# Mutating a minibinder against a T9SS C-terminal target domain-containing protein

The binder covered a broad surface of strands and adjoining loops on a T9SS C-terminal target domain-containing protein from an Ignavibacteriales bacterium. Three strands of the 75-residue minibinder paired with target strands through backbone hydrogen bonds.

Target sequence: MECFFKAGGLGSLNAGGIGIASFTYSYNNWNLVELIVDIDNDAAGLKFNGTSIYTWPWSAGATGNGSLLQLSAIDFFGETDQYQMYVDDFTFTDLLFVSVEDSNEVNVNAPVTYSLDQNYPNPFNPSTKIKYSLPVSGCVSLKVYDILGKEVTMLVNEEKTIGTYELNWNPTNLPSGVYFYRLQAGSFVQTRKMILLK

Starting binder: QILRFTAKLEIPKKKKKPPEYASPTYIFRYNKKKRRYELKEVVKRKNPDDAPGAKKRRKDPDAVAGFTVYQDLPN

Modelled complex:
């Protein structure tokens, strides 16, 4: 893949196609880049300043004409000896070896796709578990609606890192009935039905 | 194998001489015994044309900076 920072604060991505995606960046400010590469499942995703930019098959290469399912190097550059890019806090993590800490940290196999799982148990009384997956970091909302489409609660509304998440929901103030839960993360939206039986 | 890379990037509006950590190249190898990629080497340079794989790097005449992830460089 290739990422170019153009004059005027315009960013361009070559990932499975030349100029396949664009974004904006800030001069003289730190911009956060995040790249996920799943070699085994042939998937990659780029996030820039908290925004999911694009996802593509890693084997597509920069042009879309194909490349190897491997990793060799990451090169950060100014286009000439008169232009610079400063790089700080570079990290490299194999997500298959992320450990669970004592707090609310989730043991992750990093997903390559967004997903929203069917709640379990369903029907539920009094509580249920809702599981979802994020292939890139970003703002996430998970909302619950009644059969009239009225929002009854918001379970998640925060920045989340890549991973698979599970929450317990115990609605003490809702009657038995049909409810809908909706995950929204960037352009991904999925809605599922759940049944509360008290 | 799922690999996560993060970095903070700053592109100055004015041309500046690079500090010691400007324009780095991060070189990886696959460790067959551990079945994972490891960071092999960090190369710091002042000239972008001195980077490993610079002959293969696509240039954009409108760009002032960028980064390229190589999949096909020799070990």
């Amino acid at each position: 893949m290739e990422c170019f920072f153009k004059a005027g604060g315009l960013g361009s991505l070559n990932a499975g196609g030349i100029g396949i995606a664009s974004f904006t960046y800030s001069y003289n400010n730190w911009n956060l880049v995040e790249l996920i590469v799943d070699i085994d499942n042939d998937a990659a995703g780029l996030k820039f300043n908290g925004t999911s930019i694009y996802t593509w098959p890693w084997s597509a290469g920069a042009t879309g004409n194909g490349s190897l399912l491997q990793l060799s190097a990451i090169d950060f550059f100014g286009e000439t000896d008169q232009y610079q890019m400063y790089v700080d806090d570079f990290t490299f993590t194999d997500l298959l070896f992320v450990s669970v800490e004592d707090s609310n940290e989730v043991n992750v196999n990093a997903p390559v796709t967004y997903s929203l799982d069917q709640n379990y148990p369903n029907p539920f009384n009094p509580s249920t578990k809702i599981k979802y997956s994020l292939p890139v970091s970003g703002c996430v909302s998970l909302k619950v609606y009644d059969i009239l489409g009225k929002e009854v609660t918001m379970l998640v509304n925060e920045e989340k890192t890549i991973g698979t998440y599970e929450l317990n929901w115990n609605p003490t103030n809702l009657p038995s009935g049909v409810y809908f839960y909706r995950l929204q993360a960037g352009s991904f939206v999925q809605t599922r039905k759940m049944i509360l039986l008290k | 194998q799922i690999l996560r890379f993060t970095a903070k990037l700053e592109i100055p509006k004015k041309k500046k001489k690079p500090p010691e950590y400007a324009s780095p190249t991060y070189i990886f190898r696959y460790n067959k015994k551990k079945r994972r990629y490891e960071l092999k080497e960090v190369v710091k340079r002042k000239n972008p044309d001195d980077a490993p794989g610079a002959k293969k790097r696509r240039k954009d005449p409108d760009a002032v900076a960028g980064f390229t992830v190589y999949q096909d460089l020799p070990n």

All structures and binding outcomes were computed, and none was measured in the laboratory. Each trial mutated the incumbent, the best design so far, and mutations were carried forward only when the variant displaced it.

## Trial 1: Q1->N + K13->E + A22->T + V64->L

In the Q1->N + K13->E + A22->T + V64->L variant, the predicted hold on the target was stronger, making it the incumbent. In the fourth strand, binder L64 kept valine's contacts and also reached target K6 and Y27. Terminal N1 added packing against target I39, loop residue E13 preserved lysine's contacts, and T22 lost target Y86. The extra packing may have helped, but no mutation was isolated.

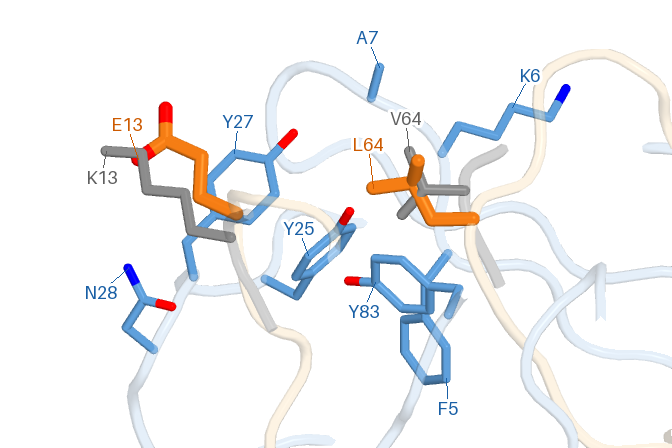
Binder V64->L and K13->E near target K6, Y27 and N28, with old side chains gray, new ones orange and target residues blue. The close-ups each come from a single predicted structure, whose polar contacts are dashed; the discussion ignores those that don't recur across predictions.

## Trial 2: S23->K + R36->Q

In silico, the affinity of S23->K + R36->Q declined relative to the incumbent. In the second strand, binder K23 gained packing on target F77 and a hydrogen bond to the target Y83 backbone. In the third, Q36 kept target L96 and added D94. These gains did not explain the decline.

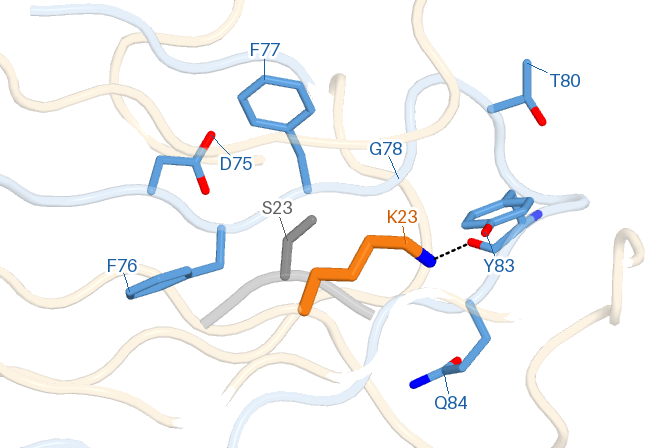
Binder S23->K near target F77 and Y83.

## Trial 3: P18->Q + P19->Y

For P18->Q + P19->Y, predicted binding persisted about unchanged, and the incumbent stayed. Binder P18 had rested on target Q84, whereas neither new loop residue made a lasting contact, suggesting that these positions contributed little.

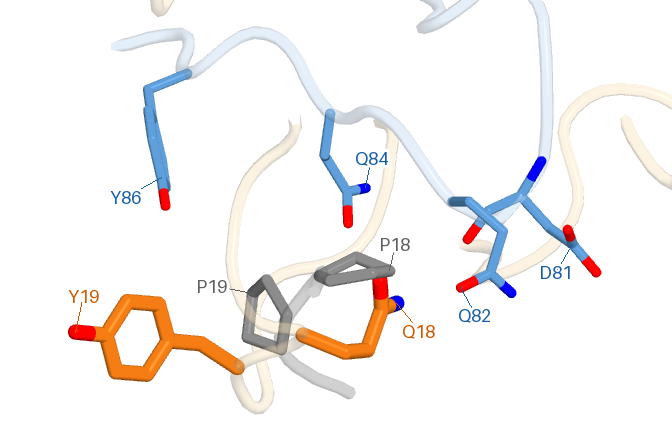
Binder P18->Q and P19->Y near target Q82, Q84 and Y86.

## Trial 4: Y26->M + F28->T + Y70->F + D72->L

Computational scoring placed Y26->M + F28->T + Y70->F + D72->L far below the incumbent. In the second strand, binder M26 lost target F76, and the small, polar T28 lost packing with target I74 and F90, among others. F70 retained tyrosine's contacts, while L72 dropped a hydrogen bond to target S72. Removing two rings from a hydrophobic surface was a plausible cause.

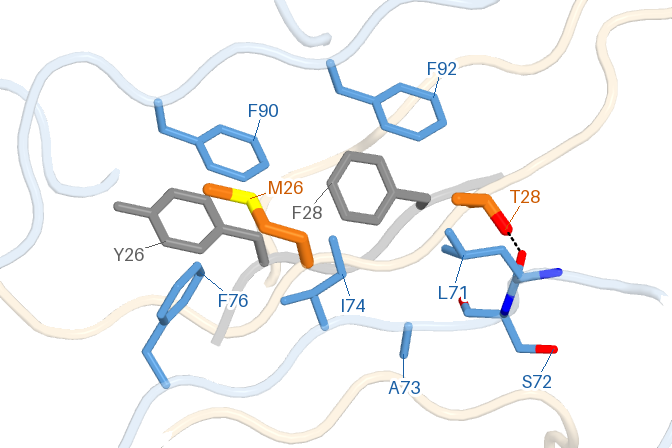
Binder F28->T and Y26->M near target I74, F76, F90 and F92.

## Trial 5: L9->W + T25->M

Predicted affinity after L9->W + T25->M stood below that of the incumbent. In the first strand, binder W9 reached target Y25 and F48 but lost F76 and V87, perhaps because the bulky ring sat differently from leucine. M25 could not keep threonine's hydrogen bond to target D75.

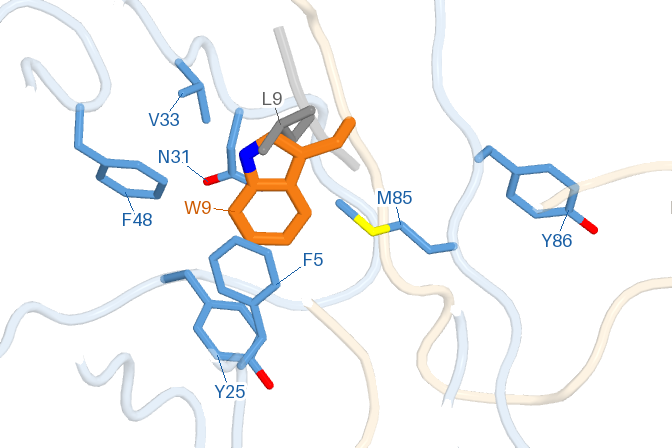
Binder L9->W near target F5, Y25, V33 and F48.

## Trial 6: I2->Y + P24->L

With I2->Y + P24->L, the complex was predicted to form more readily, and this variant became the incumbent. Near the start of the first strand, binder Y2 added target I36 to its contacts with D38 and L95. L24 kept its backbone pairing with target F76 but stopped packing against it. Either the ring's wider coverage or the removal of proline from a strand could have helped.

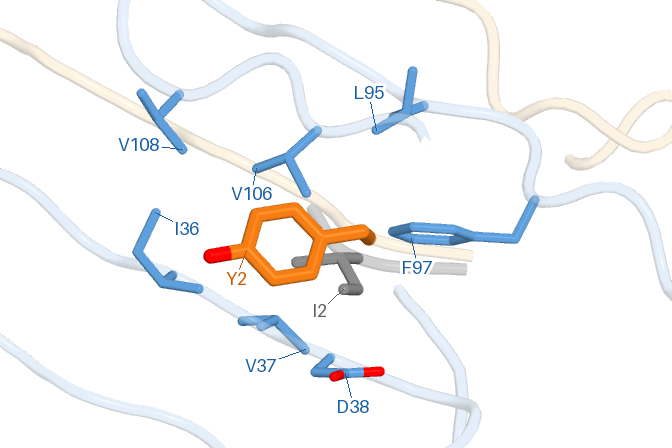
Binder I2->Y near target I36, D38 and L95.

## Trial 7: E13->Y + Y26->V

In the E13->Y + Y26->V variant, the modelled hold on the target was weaker. Binder Y13 made the same contacts as glutamate. V26 kept target F90 but lost F76, as methionine had, suggesting that the tyrosine ring usefully bridged the two.

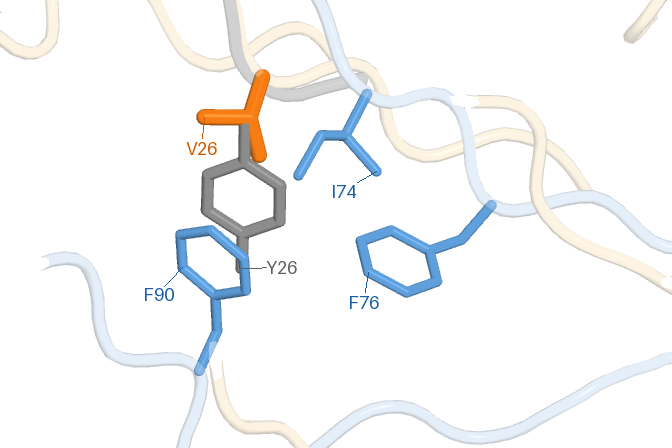
Binder Y26->V near target I74, F76 and F90.

## Trial 8: L3->E + A7->D

In silico, the affinity of L3->E + A7->D fell far below the incumbent's. Binder E3 lost packing with target V37, I39 and L71 and brought a like charge close to target D94. D7 gained a hydrogen bond to the target F90 backbone but lost F76. Both mutations put carboxylates on the first strand's hydrophobic face, where shedding water was probably costly.

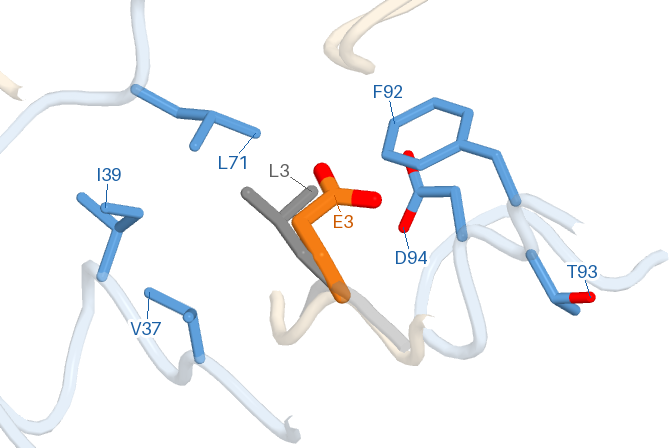
Binder L3->E near target V37, I39, F92 and D94.

## Trial 9: L9->M + I27->V

For L9->M + I27->V, predicted binding deteriorated. Binder M9 lost target M85 and V87, while position 27 only grazed the target with either side chain. As with tryptophan, neighbouring binder I11 also lost target M85, suggesting that leucine's branched shape suited this site.

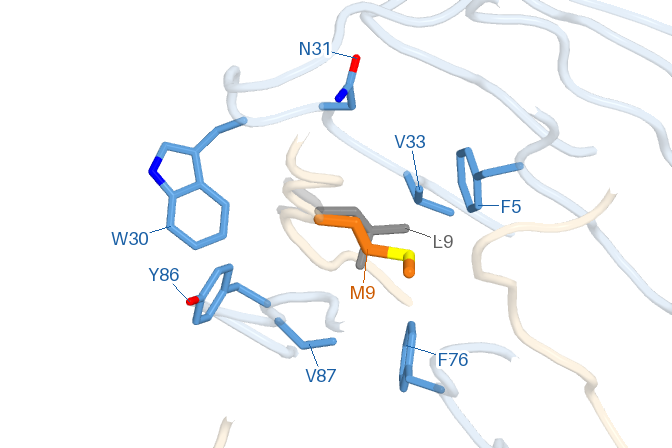
Binder L9->M near target F5, V33, F76 and V87.

## Trial 10: R4->L + T6->V + E10->L + L64->E

Computational scoring placed R4->L + T6->V + E10->L + L64->E below the incumbent. Backbone pairing survived, but binder L4 lost the salt bridge to target E34, and V6 lost the side-chain hydrogen bond to target T91. L10 retained glutamate's contacts, and E64 traded packing on target Y27 for a hydrogen bond. The lost polar pairs may have mattered.

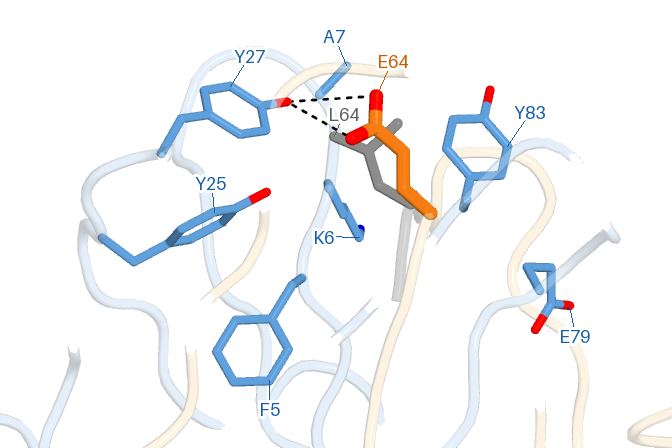
Binder L64->E near target K6, Y27 and Y83.

## Trial 11: F28->K + K34->M

Predicted affinity after F28->K + K34->M stood far below that of the incumbent. Binder K28 bonded to the target L71 backbone but gave up target I74, F90 and F92. Loop position 34 had hardly any contact to lose. Together with the threonine variant, this pointed to a need for a large nonpolar side chain at binder position 28.

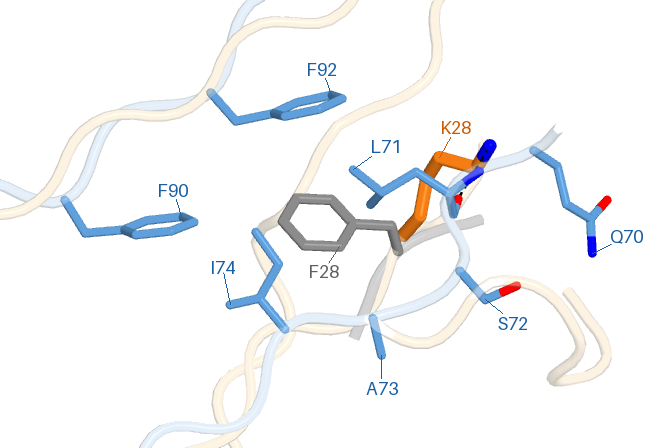
Binder F28->K near target L71, I74, F90 and F92.

## Trial 12: E13->M + G66->E

With E13->M + G66->E, the complex was predicted to form less readily. Binder M13 left its position's contacts intact. In the fourth strand, E66 added packing on target F4 and F77 but approached target E79, and repulsion between the acids may have outweighed that gain.

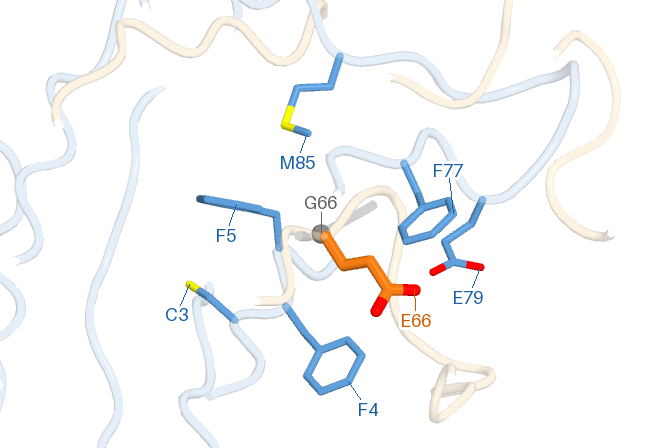
Binder G66->E near target F4, F77 and E79.

## Trial 13: F5->L + L24->T

In the F5->L + L24->T variant, the predicted hold on the target was stronger, making it the incumbent. Binder L5 touched the same hydrophobic target residues as phenylalanine: L35, L71, I74, F90 and F92. T24 lost target V87 but kept its backbone pairing. The contacts did not clearly explain the gain, although threonine generally suits strands.

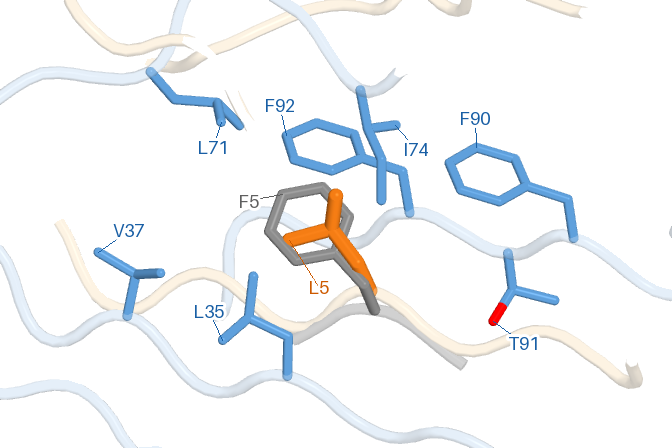
Binder F5->L near target L35, L71, I74, F90 and F92.

## Trial 14: R58->K + Q71->N

In silico, the affinity of R58->K + Q71->N declined relative to the incumbent. Binder loop residue K58 kept the positive charge but lost the salt bridge to target E2 and packing on I18, possibly for want of arginine's reach. The shorter N71 still bonded to the backbones of target W58 and L68 but lost a hydrogen bond to S72.

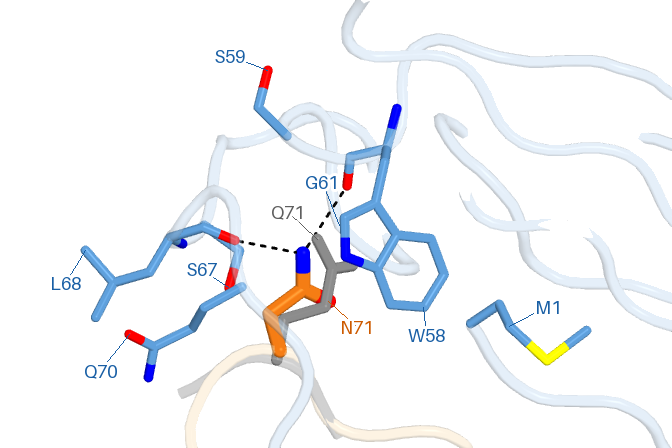
Binder Q71->N near target W58, S67 and L68, with the old binder laid onto the new pose.

## Trial 15: Y2->V + T24->L + R58->E + F67->L

For Y2->V + T24->L + R58->E + F67->L, predicted binding deteriorated. Binder V2 lost target I36, and L67, in the fourth strand, lost target I74, while L24 regained target V87. Like lysine, E58 made no salt bridge to target E2. Any of these losses could have contributed.

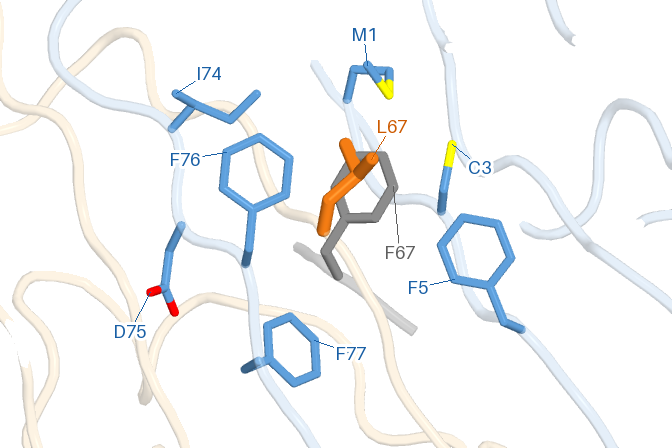
Binder F67->L near target M1, F5, I74 and F76.

## Trial 16: K8->A + R35->D + A51->R + T68->S

Computational scoring placed K8->A + R35->D + A51->R + T68->S below the incumbent. Binder A8 lost the first strand's salt bridge to target D89, while R51 formed one with target D75. D35 remained peripheral, and S68 kept its backbone pairing. The new ion pair may not have compensated for the lost one.

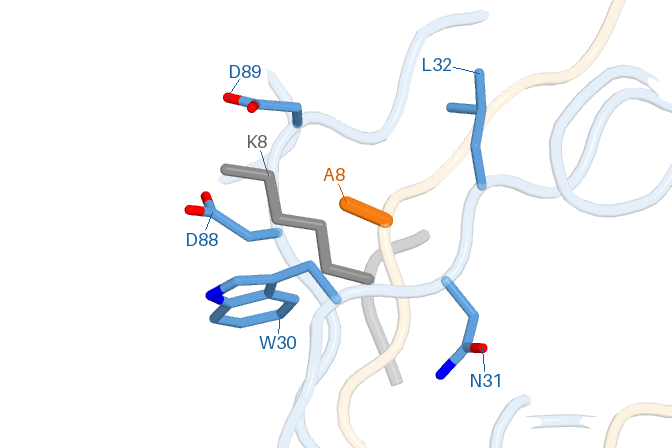
Binder K8->A near target W30, D88 and D89.

## The final design

The best design came from trial 13 and was predicted to bind far better than the start, with a confidently modelled interface. It carried Q1->N + I2->Y + F5->L + K13->E + A22->T + P24->T + V64->L.

Final binder: NYLRLTAKLEIPEKKKKPPEYTSTTYIFRYNKKKRRYELKEVVKRKNPDDAPGAKKRRKDPDALAGFTVYQDLPN

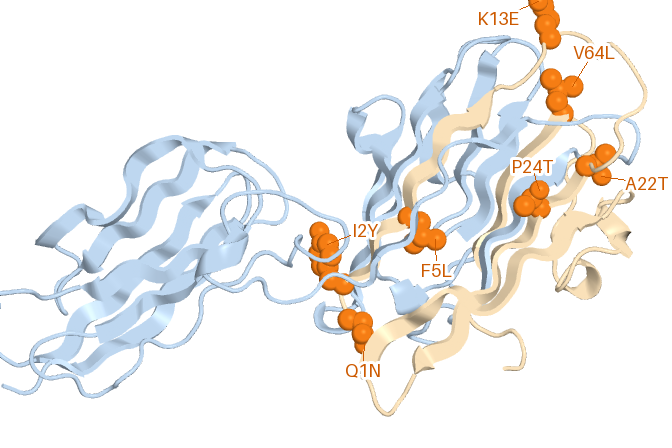
The final complex, with the target pale blue, the binder pale orange and side chains that differ from the start as orange spheres.

## What the predictions favored

The predictions favored paired strands with a closely fitted hydrophobic face, although every inference came from combined mutations. Binder L3, L5 and F28 covered the patch around target L71 and F92, while binder A7, L9, Y26 and F67 surrounded target F76. Leucine suited binder positions 3, 5, 9 and 64, and aromatic rings suited 2, 26, 28 and 67.

The favored polar contacts joined binder R4, K8 and R58 to target E34, D89 and E2, respectively, and binder T6 and T25 to target T91 and D75. Binder positions 18 and 19 appeared tolerant.

The models argued against charge at binder positions 3, 7 and 28, an acid at 66 beside target E79, tryptophan or methionine at 9, and removal of the rings at 26 and 28.